Engineer: The target is a transcriptional regulator from Actinomycetes: MYTLNDDGLAHLRELARPAARPRRRSRQPERVSPGLLRLLDLWPDTPAVVVGRHLDVLANNRLAAALNHCSVKGQNMVRVAFLEPYARRLYADWPRVAAETVASLRARAGTDLDDPRLTELVGELSLKSDEFRRLWARHDVGVKTAGTKRFAHPMVGELTLSYETFSVNGAPGQELLVYHAASGTPSAQAMALLGSVATEPDLTPVDARPTR

The starting minibinder is: MRFDFDDDPEEIERAADRIEENGGPELADAMEDVAENFPAAKALGLRVDFDPDNPDAADIFRDLLRALAAL

Backbone model:
């Protein structure tokens, strides 16, 4: 008898599937539906990101880009977490974010370790980051659909944000990630300030030290 | 609590009734608004699995529902 939640049951079903020759969609770029893109634009006050099956950022709204300039369309959330110094400073609890991100990548990979995109990503990260290599070797598997993440944002200060993920049934592995600051908290005030700053295309941190 | 926006709109309205009975009238109202605009919500195919007793999760879900209703 299984005592797993739905995510664990889905993972077990994926592992039980017979091996098959590579499918065409594993070689093609992932797409975000026009409706989901419109949904992102309806959220000027809420950071939102669409991620693909290997944690590629497929789309984001302006506030999500303001929250993390490195995790925008065309980037990969695992690469950003391990290879971008900005992300190391942005995530206040970077070791937890790093471990959760690797566990999520492994859960998303399932039994399809032959996927060329996954192989390329893991290979690059293993060569460039000892921390990634150690975490990947642990074989931890876990998908967090909700939680809290603390940010040390260079422009607005600390943000403690709750997040939820929503799966997209028509695009397996694609998820909508939404962040939220509880009303009446300092994080809600910082989020409002972030929204104001996000209207400027070339932002610099407040109180940046002058060198010249 | 789990449901897909691919479900029958009557299932979404029954879920809204259960939420309202448990003291979440703003969330229930937002779910009913999505049911009135169901074809757009169905086209997205978003799957929902959240804890209605977690106020942060409920707030996020309410904001999602309002955005879906505006599509």
């Amino acid at each position: 008898m299984y005592t797993l939640n739905d995510d664990g049951l889905a993972h077990l079903r994926e592992l039980a599937r017979p091996a098959a020759r590579p499918r065409r969609r594993s070689r093609q770029p992932e797409r975000v539906s026009p409706g989901l893109l419109r949904l992102l634009d309806l959220w000027p006050d809420t950071p939102a990101v669409v991620v693909g099956r290997h944690l590629d950022v497929l789309a984001n709204n302006r506030l999500a880009a303001a929250l993390n300039h490195c995790s925008v369309k065309g980037q990969n959330m695992v690469r950003v977490a391990f290879l971008e110094p900005y992300a190391r400073r942005l995530y206040a609890d970077w070791p937890r974010v790093a471990a959760e991100t690797v566990a999520s990548l492994r859960a998303r990979a399932g039994t399809d370790l032959d996927d060329p995109r996954l192989t390329e990503l893991v290979g690059e990260l293993s060569l460039k980051s000892d921390e990634f290599r150690r975490l990947w070797a642990r074989h931890d598997v876990g998908v967090k659909t909700a939680g809290t993440k603390r940010f040390a944002h260079p422009m607005v200060g600390e943000l403690t944000l709750s997040y939820e993920t929503f799966s997209v049934n028509g695009a397996p592995g694609q998820e909508l990630l939404v962040y939220h600051a509880a009303s009446g908290t300092p994080s809600a005030q910082a989020m409002a300030l972030l929204g104001s700053v996000a209207t400027e295309p070339d932002l610099t941190p407040v109180d940046a030290r002058p060198t010249r | 609590m789990r449901f897909d926006f691919d479900d029958d709109p009557e299932e979404i309205e029954r879920a809204a009734d259960r939420i309202e009975e448990n003291g979440g009238p703003e969330l229930a109202d937002a779910m009913e608004d999505v049911a009135e605009n169901f074809p757009a919500a169905k086209a997205l195919g978003l799957r929902v699995d959240f804890d209605p007793d977690n106020p942060d999760a409920a707030d996020i879900f309410r904001d999602l529902l309002r955005a879906l209703a505006a599509l």

All structures and binding outcomes here are computed predictions, not laboratory measurements.

Is F50N+A67Y harmful or helpful?

Analyst: Very harmful, the predictions suggest. Binder F50 grazes target E164, and A67, in binder helix 4, rests against target W43. The variant has no reliable pose. Tyrosine may crowd W43, or losing phenylalanine may loosen the binder's fold.

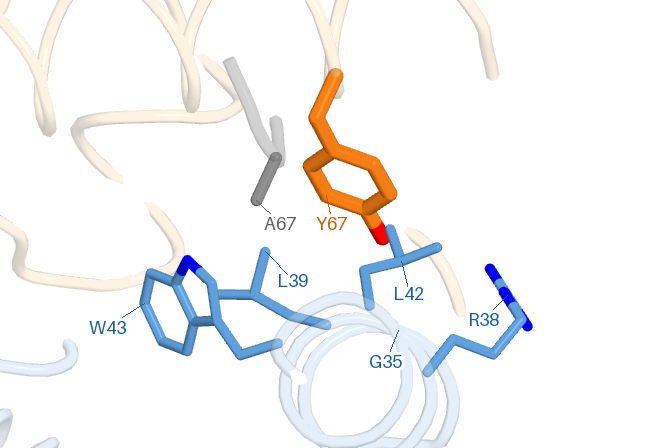
A67Y overlaid on the earlier pose, with the old side chain gray, the new one orange, and target residues including L39, L42 and W43 blue. Dashes in these pictures mark polar contacts in a single prediction; a bond that most other predictions lack is treated as absent in the text.

Engineer: Is R2K+D63P+L64R worse at binding than the starting design?

Analyst: Yes, it is predicted to be worse. Binder R2 has no stable contact, D63 hydrogen-bonds to target W43 through backbone, and L64 lies against target W43 and F166. The new pose is uncertain. Proline could distort helix 4, and arginine brings charge to a hydrophobic patch.

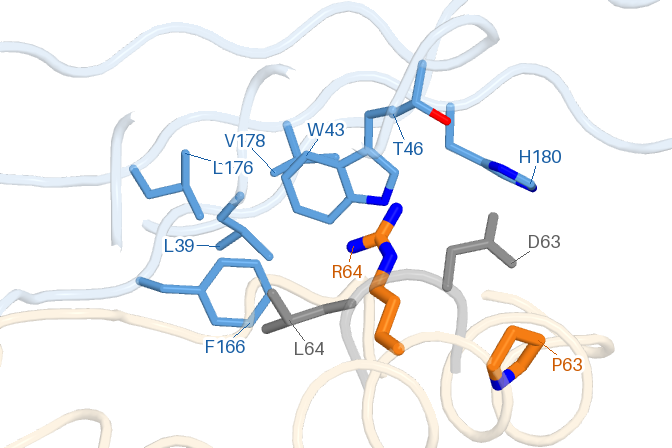
L64R+D63P overlaid on the earlier pose, near target W43 and F166.

Engineer: Good or bad for binding: R47K+I60G?

Analyst: Very bad, as modelled. Binder R47 pairs backbones with target S167, which lysine could also do. Binder I60 nestles among target residues including F166, V178 and H180, so glycine probably leaves a cavity, though the variant cannot be placed reliably.

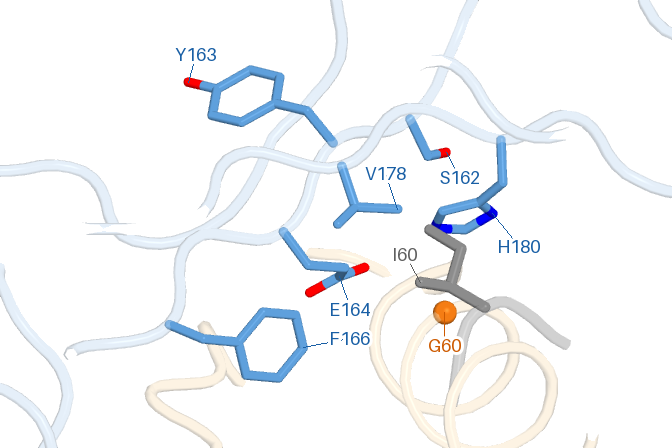
I60G beside target F166, V178 and H180.

Engineer: Suppose A57Y+I60F is introduced. What happens to binding?

Analyst: It is expected to weaken sharply. Binder A57 only brushes target E164, while I60 already sits against the target's strands. Two aromatic rings may overfill that space, but no dependable pose confirms it.

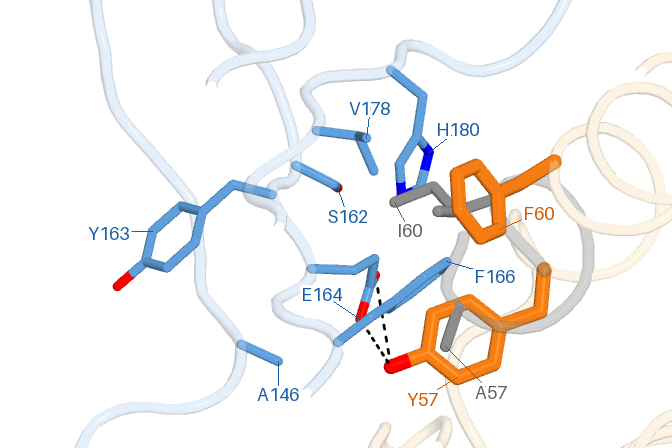
I60F+A57Y beside target E164, F166 and H180.

Engineer: Following D4E+L64E+A67L, how does the binder compare with the starting design?

Analyst: Its predicted binding is far worse. Binder D4 skims target N169, and L64 and A67 both meet target W43. The new contacts are unresolved, but burying glutamate against aromatic rings is probably costly.

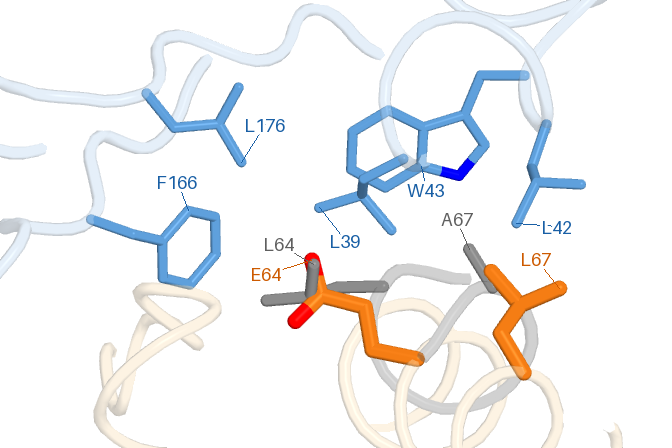
L64E+A67L overlaid on the earlier pose, near target W43 and F166.

Engineer: How does G23F+A43S+A67V alter the interaction?

Analyst: The modelled interaction is greatly enhanced, and this becomes the current lead. Where alanine meets only target W43, binder V67 also reaches L39 and L42, plausibly filling a hydrophobic hollow. Binder positions 23 and 43 make no lasting contact before or after, though no edit can be credited alone.

Elsewhere, binder D4 and N54 gain hydrogen bonds to target N169 and E164, respectively. Binder D63 trades its bond to target W43 for packing, and I60 loses target Y163 and V178.

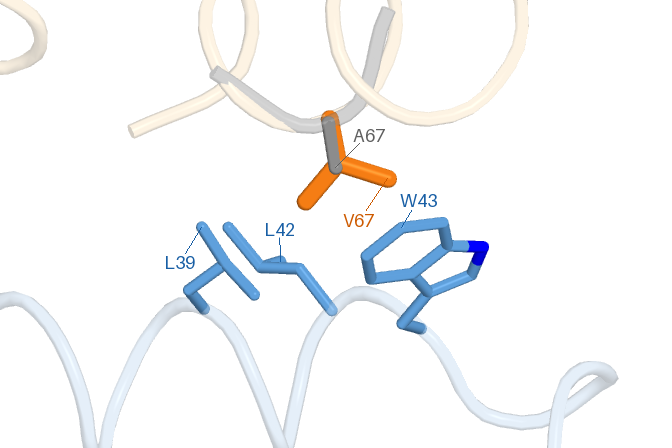
A67V beside target L39, L42 and W43.

Engineer: Is adding D4S+L46D+L64M to that lead harmful or helpful?

Analyst: Very harmful, by prediction, with no trustworthy pose. In the lead, binder D4 bonds to target N169, L64 meets target W43 and F166, and L46 lightly contacts target L39, F166, V168 and their neighbours. Aspartate seems ill suited to those greasy surroundings, though the other edits may contribute.

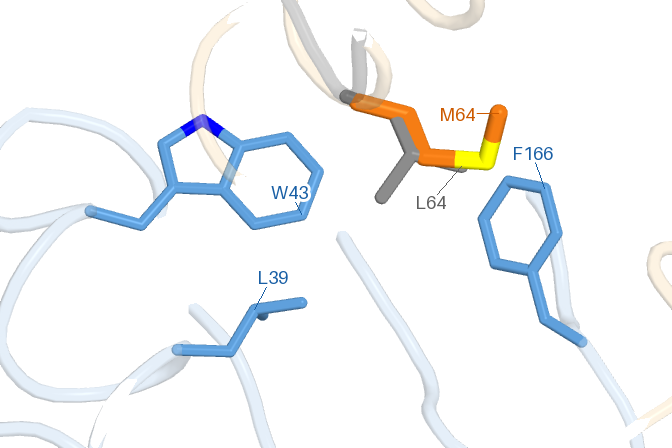
L64M overlaid on the earlier pose, near target L39, W43 and F166.

Engineer: Does D59R+D63E bind worse than the current lead?

Analyst: Yes, far worse in the predictions. Binder D59 leans on target H180, whereas R59 hydrogen-bonds to the backbone of target A181. Binder position 63 touches target W43 either way. These contacts hardly explain so large a drop.

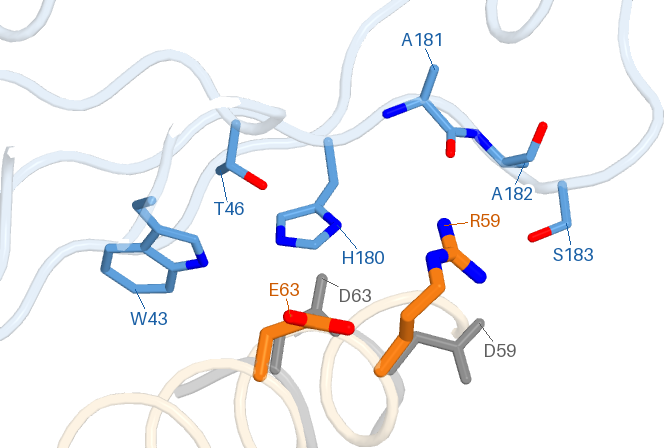
D59R+D63E beside target W43, H180 and A181.

Engineer: Is D59R+F61L good or bad for binding?

Analyst: It is computed to be very bad. Binder position 59 goes from packing against target H180 to hydrogen-bonding with it. Neither residue at binder position 61 steadily touches the target. Leucine might support helix 4 less well, but the contacts leave the cause open.

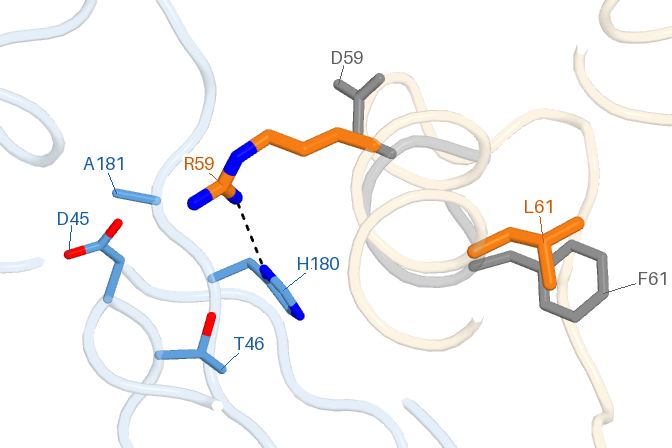
D59R+F61L with target H180 and A181.

Engineer: Suppose this round brings F3L+G45A+L71Q. What happens?

Analyst: Predicted binding falls steeply, and the pose becomes uncertain. Binder F3 has no regular target contact, G45 pairs backbones with target N169, and L71 lies against target R38 and L39. Alanine may strain a loop shape that glycine permits, while glutamine may weaken hydrophobic packing.

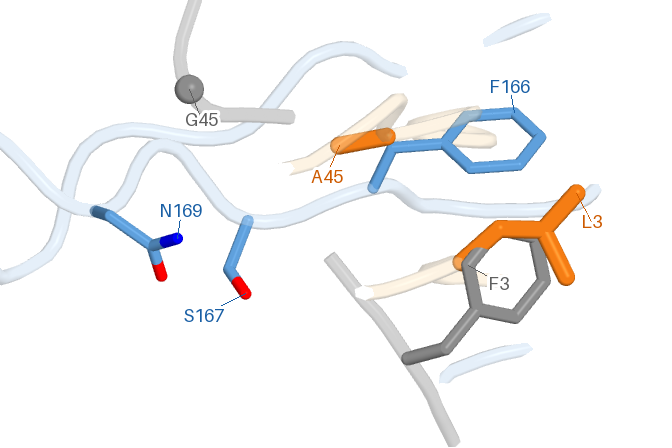
G45A+F3L overlaid on the earlier pose, with target F166, S167 and N169.

Engineer: After N54I+L64N, how does the binder compare with the current lead?

Analyst: It is predicted to bind far worse, with no settled pose. Isoleucine's side chain cannot replace binder N54's hydrogen bond to target E164. Asparagine at binder position 64 probably covers target W43 and F166 less well than leucine.

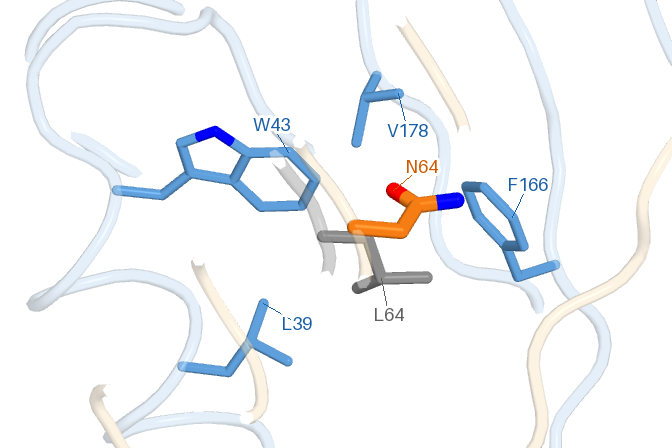
L64N overlaid on the earlier pose, near target W43 and F166.

Engineer: How does F38N+D59R change the interaction?

Analyst: The computed interaction is enhanced, so both edits join the current lead. Binder position 38 has no steady contact in either form, and R59 rests on target H180 as aspartate does. Binder A57 now packs against target E164, and I60 regains target Y163 and V178. Binder N54 loses its bond to target E164, and D56 its contact with target H180.

Helix 4 may sit differently. Since D59R also appears in two much poorer variants, arginine alone cannot be credited.

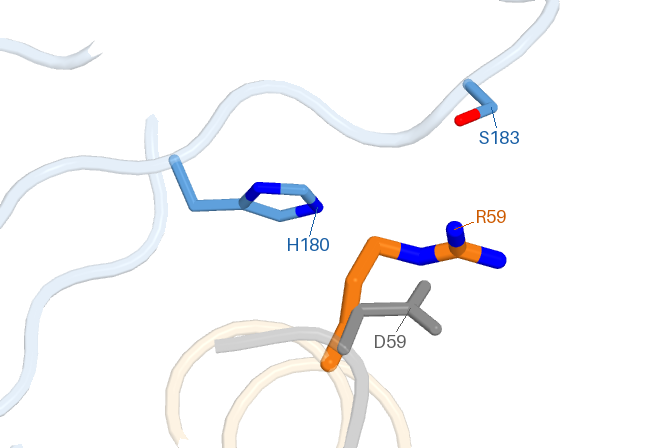
D59R beside target H180 and S183.

Engineer: Is D4H+L68F harmful or helpful?

Analyst: Very harmful to modelled binding, apparently. Binder D4's hydrogen bond to target N169 gives way to simple packing, while F68 meets target L39 as leucine does. Binder R47 also loses its bond to target N169, and A57 leaves target E164. New contacts, including binder L46 with target V168, seemingly fail to compensate.

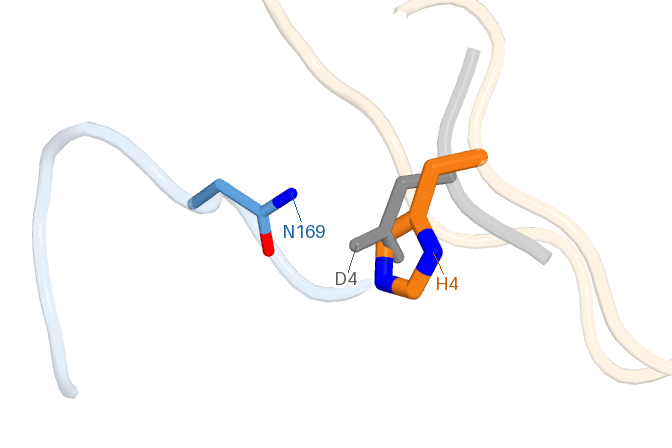
D4H beside target N169.

Engineer: Is D4Y+A57D+R59F worse than the current lead?

Analyst: Yes, its expected binding is far worse. Binder D4, A57 and R59 contact target N169, E164 and H180, respectively, but their replacements cannot be placed with confidence. Aspartate may repel E164, and tyrosine may forfeit the N169 bond.

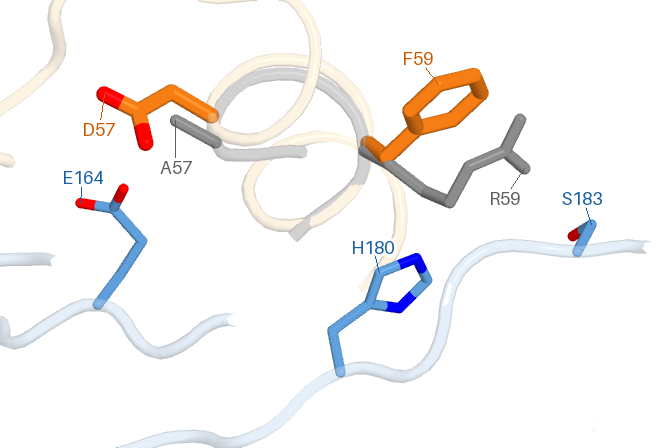
R59F+A57D overlaid on the earlier pose, near target E164 and H180.

Engineer: Good or bad for binding: L46F+V67I+L71Q?

Analyst: Very bad, the predictions say. Binder L46 grazes target F166 and V168, while V67 and L71 both meet target L39 and L42. No convincing pose emerges. Larger side chains at 46 and 67 may crowd the interface, and glutamine is less hydrophobic than leucine.

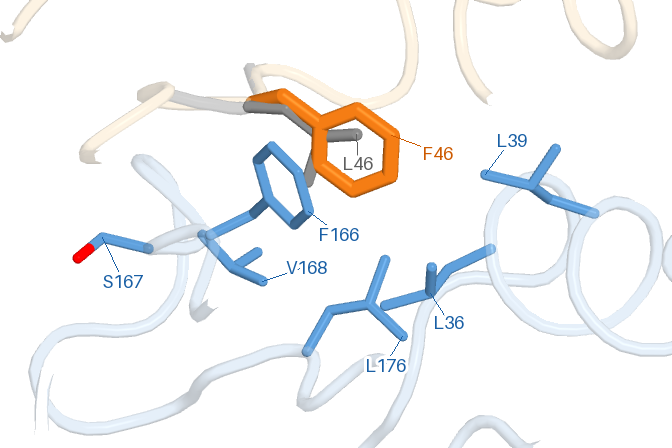
L46F beside target L39, F166, V168 and L176.

Engineer: Which design is best overall?

Analyst: The one carrying G23F+F38N+A43S+D59R+A67V, with a confidently modelled interface and far better predicted binding than the start: MRFDFDDDPEEIERAADRIEENFGPELADAMEDVAENNPAAKSLGLRVDFDPDNPDAARIFRDLLRVLAAL

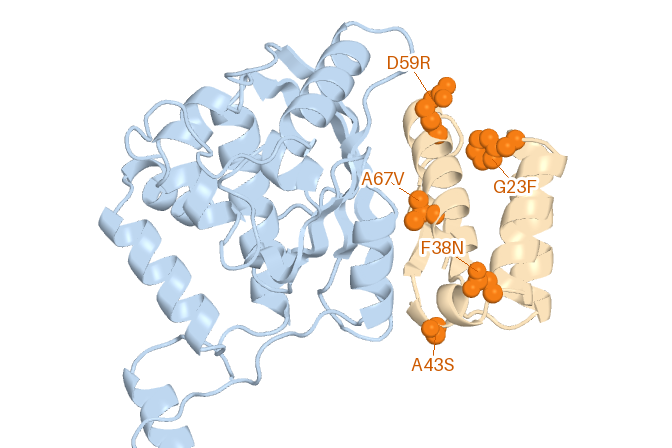
The final complex, with the target pale blue, the binder pale orange and side chains that differ from the start as orange spheres.

Engineer: What does this target want from a binder?

Analyst: Every round combines edits, so individual preferences are inferences. The predictions favor a hydrophobic face on binder helix 4: I60 against target F166, V178 and H180, L64 against target W43 and F166, and a compact V67 against target L39, L42 and W43. Binder leucines 44, 68 and 71 extend that cover along the target's helix.

They also favor backbone pairing of binder G45 and R47 with target N169 and S167, supported by hydrogen bonds from binder aspartates 4 and 6 to target N169, and from binder D56 to target S162.

They disfavor variants with charged or polar residues at binder position 64, aspartate or phenylalanine at 46, glycine or phenylalanine at 60, anything larger than valine at 67, or replacements for D4, G45, A57 or L71.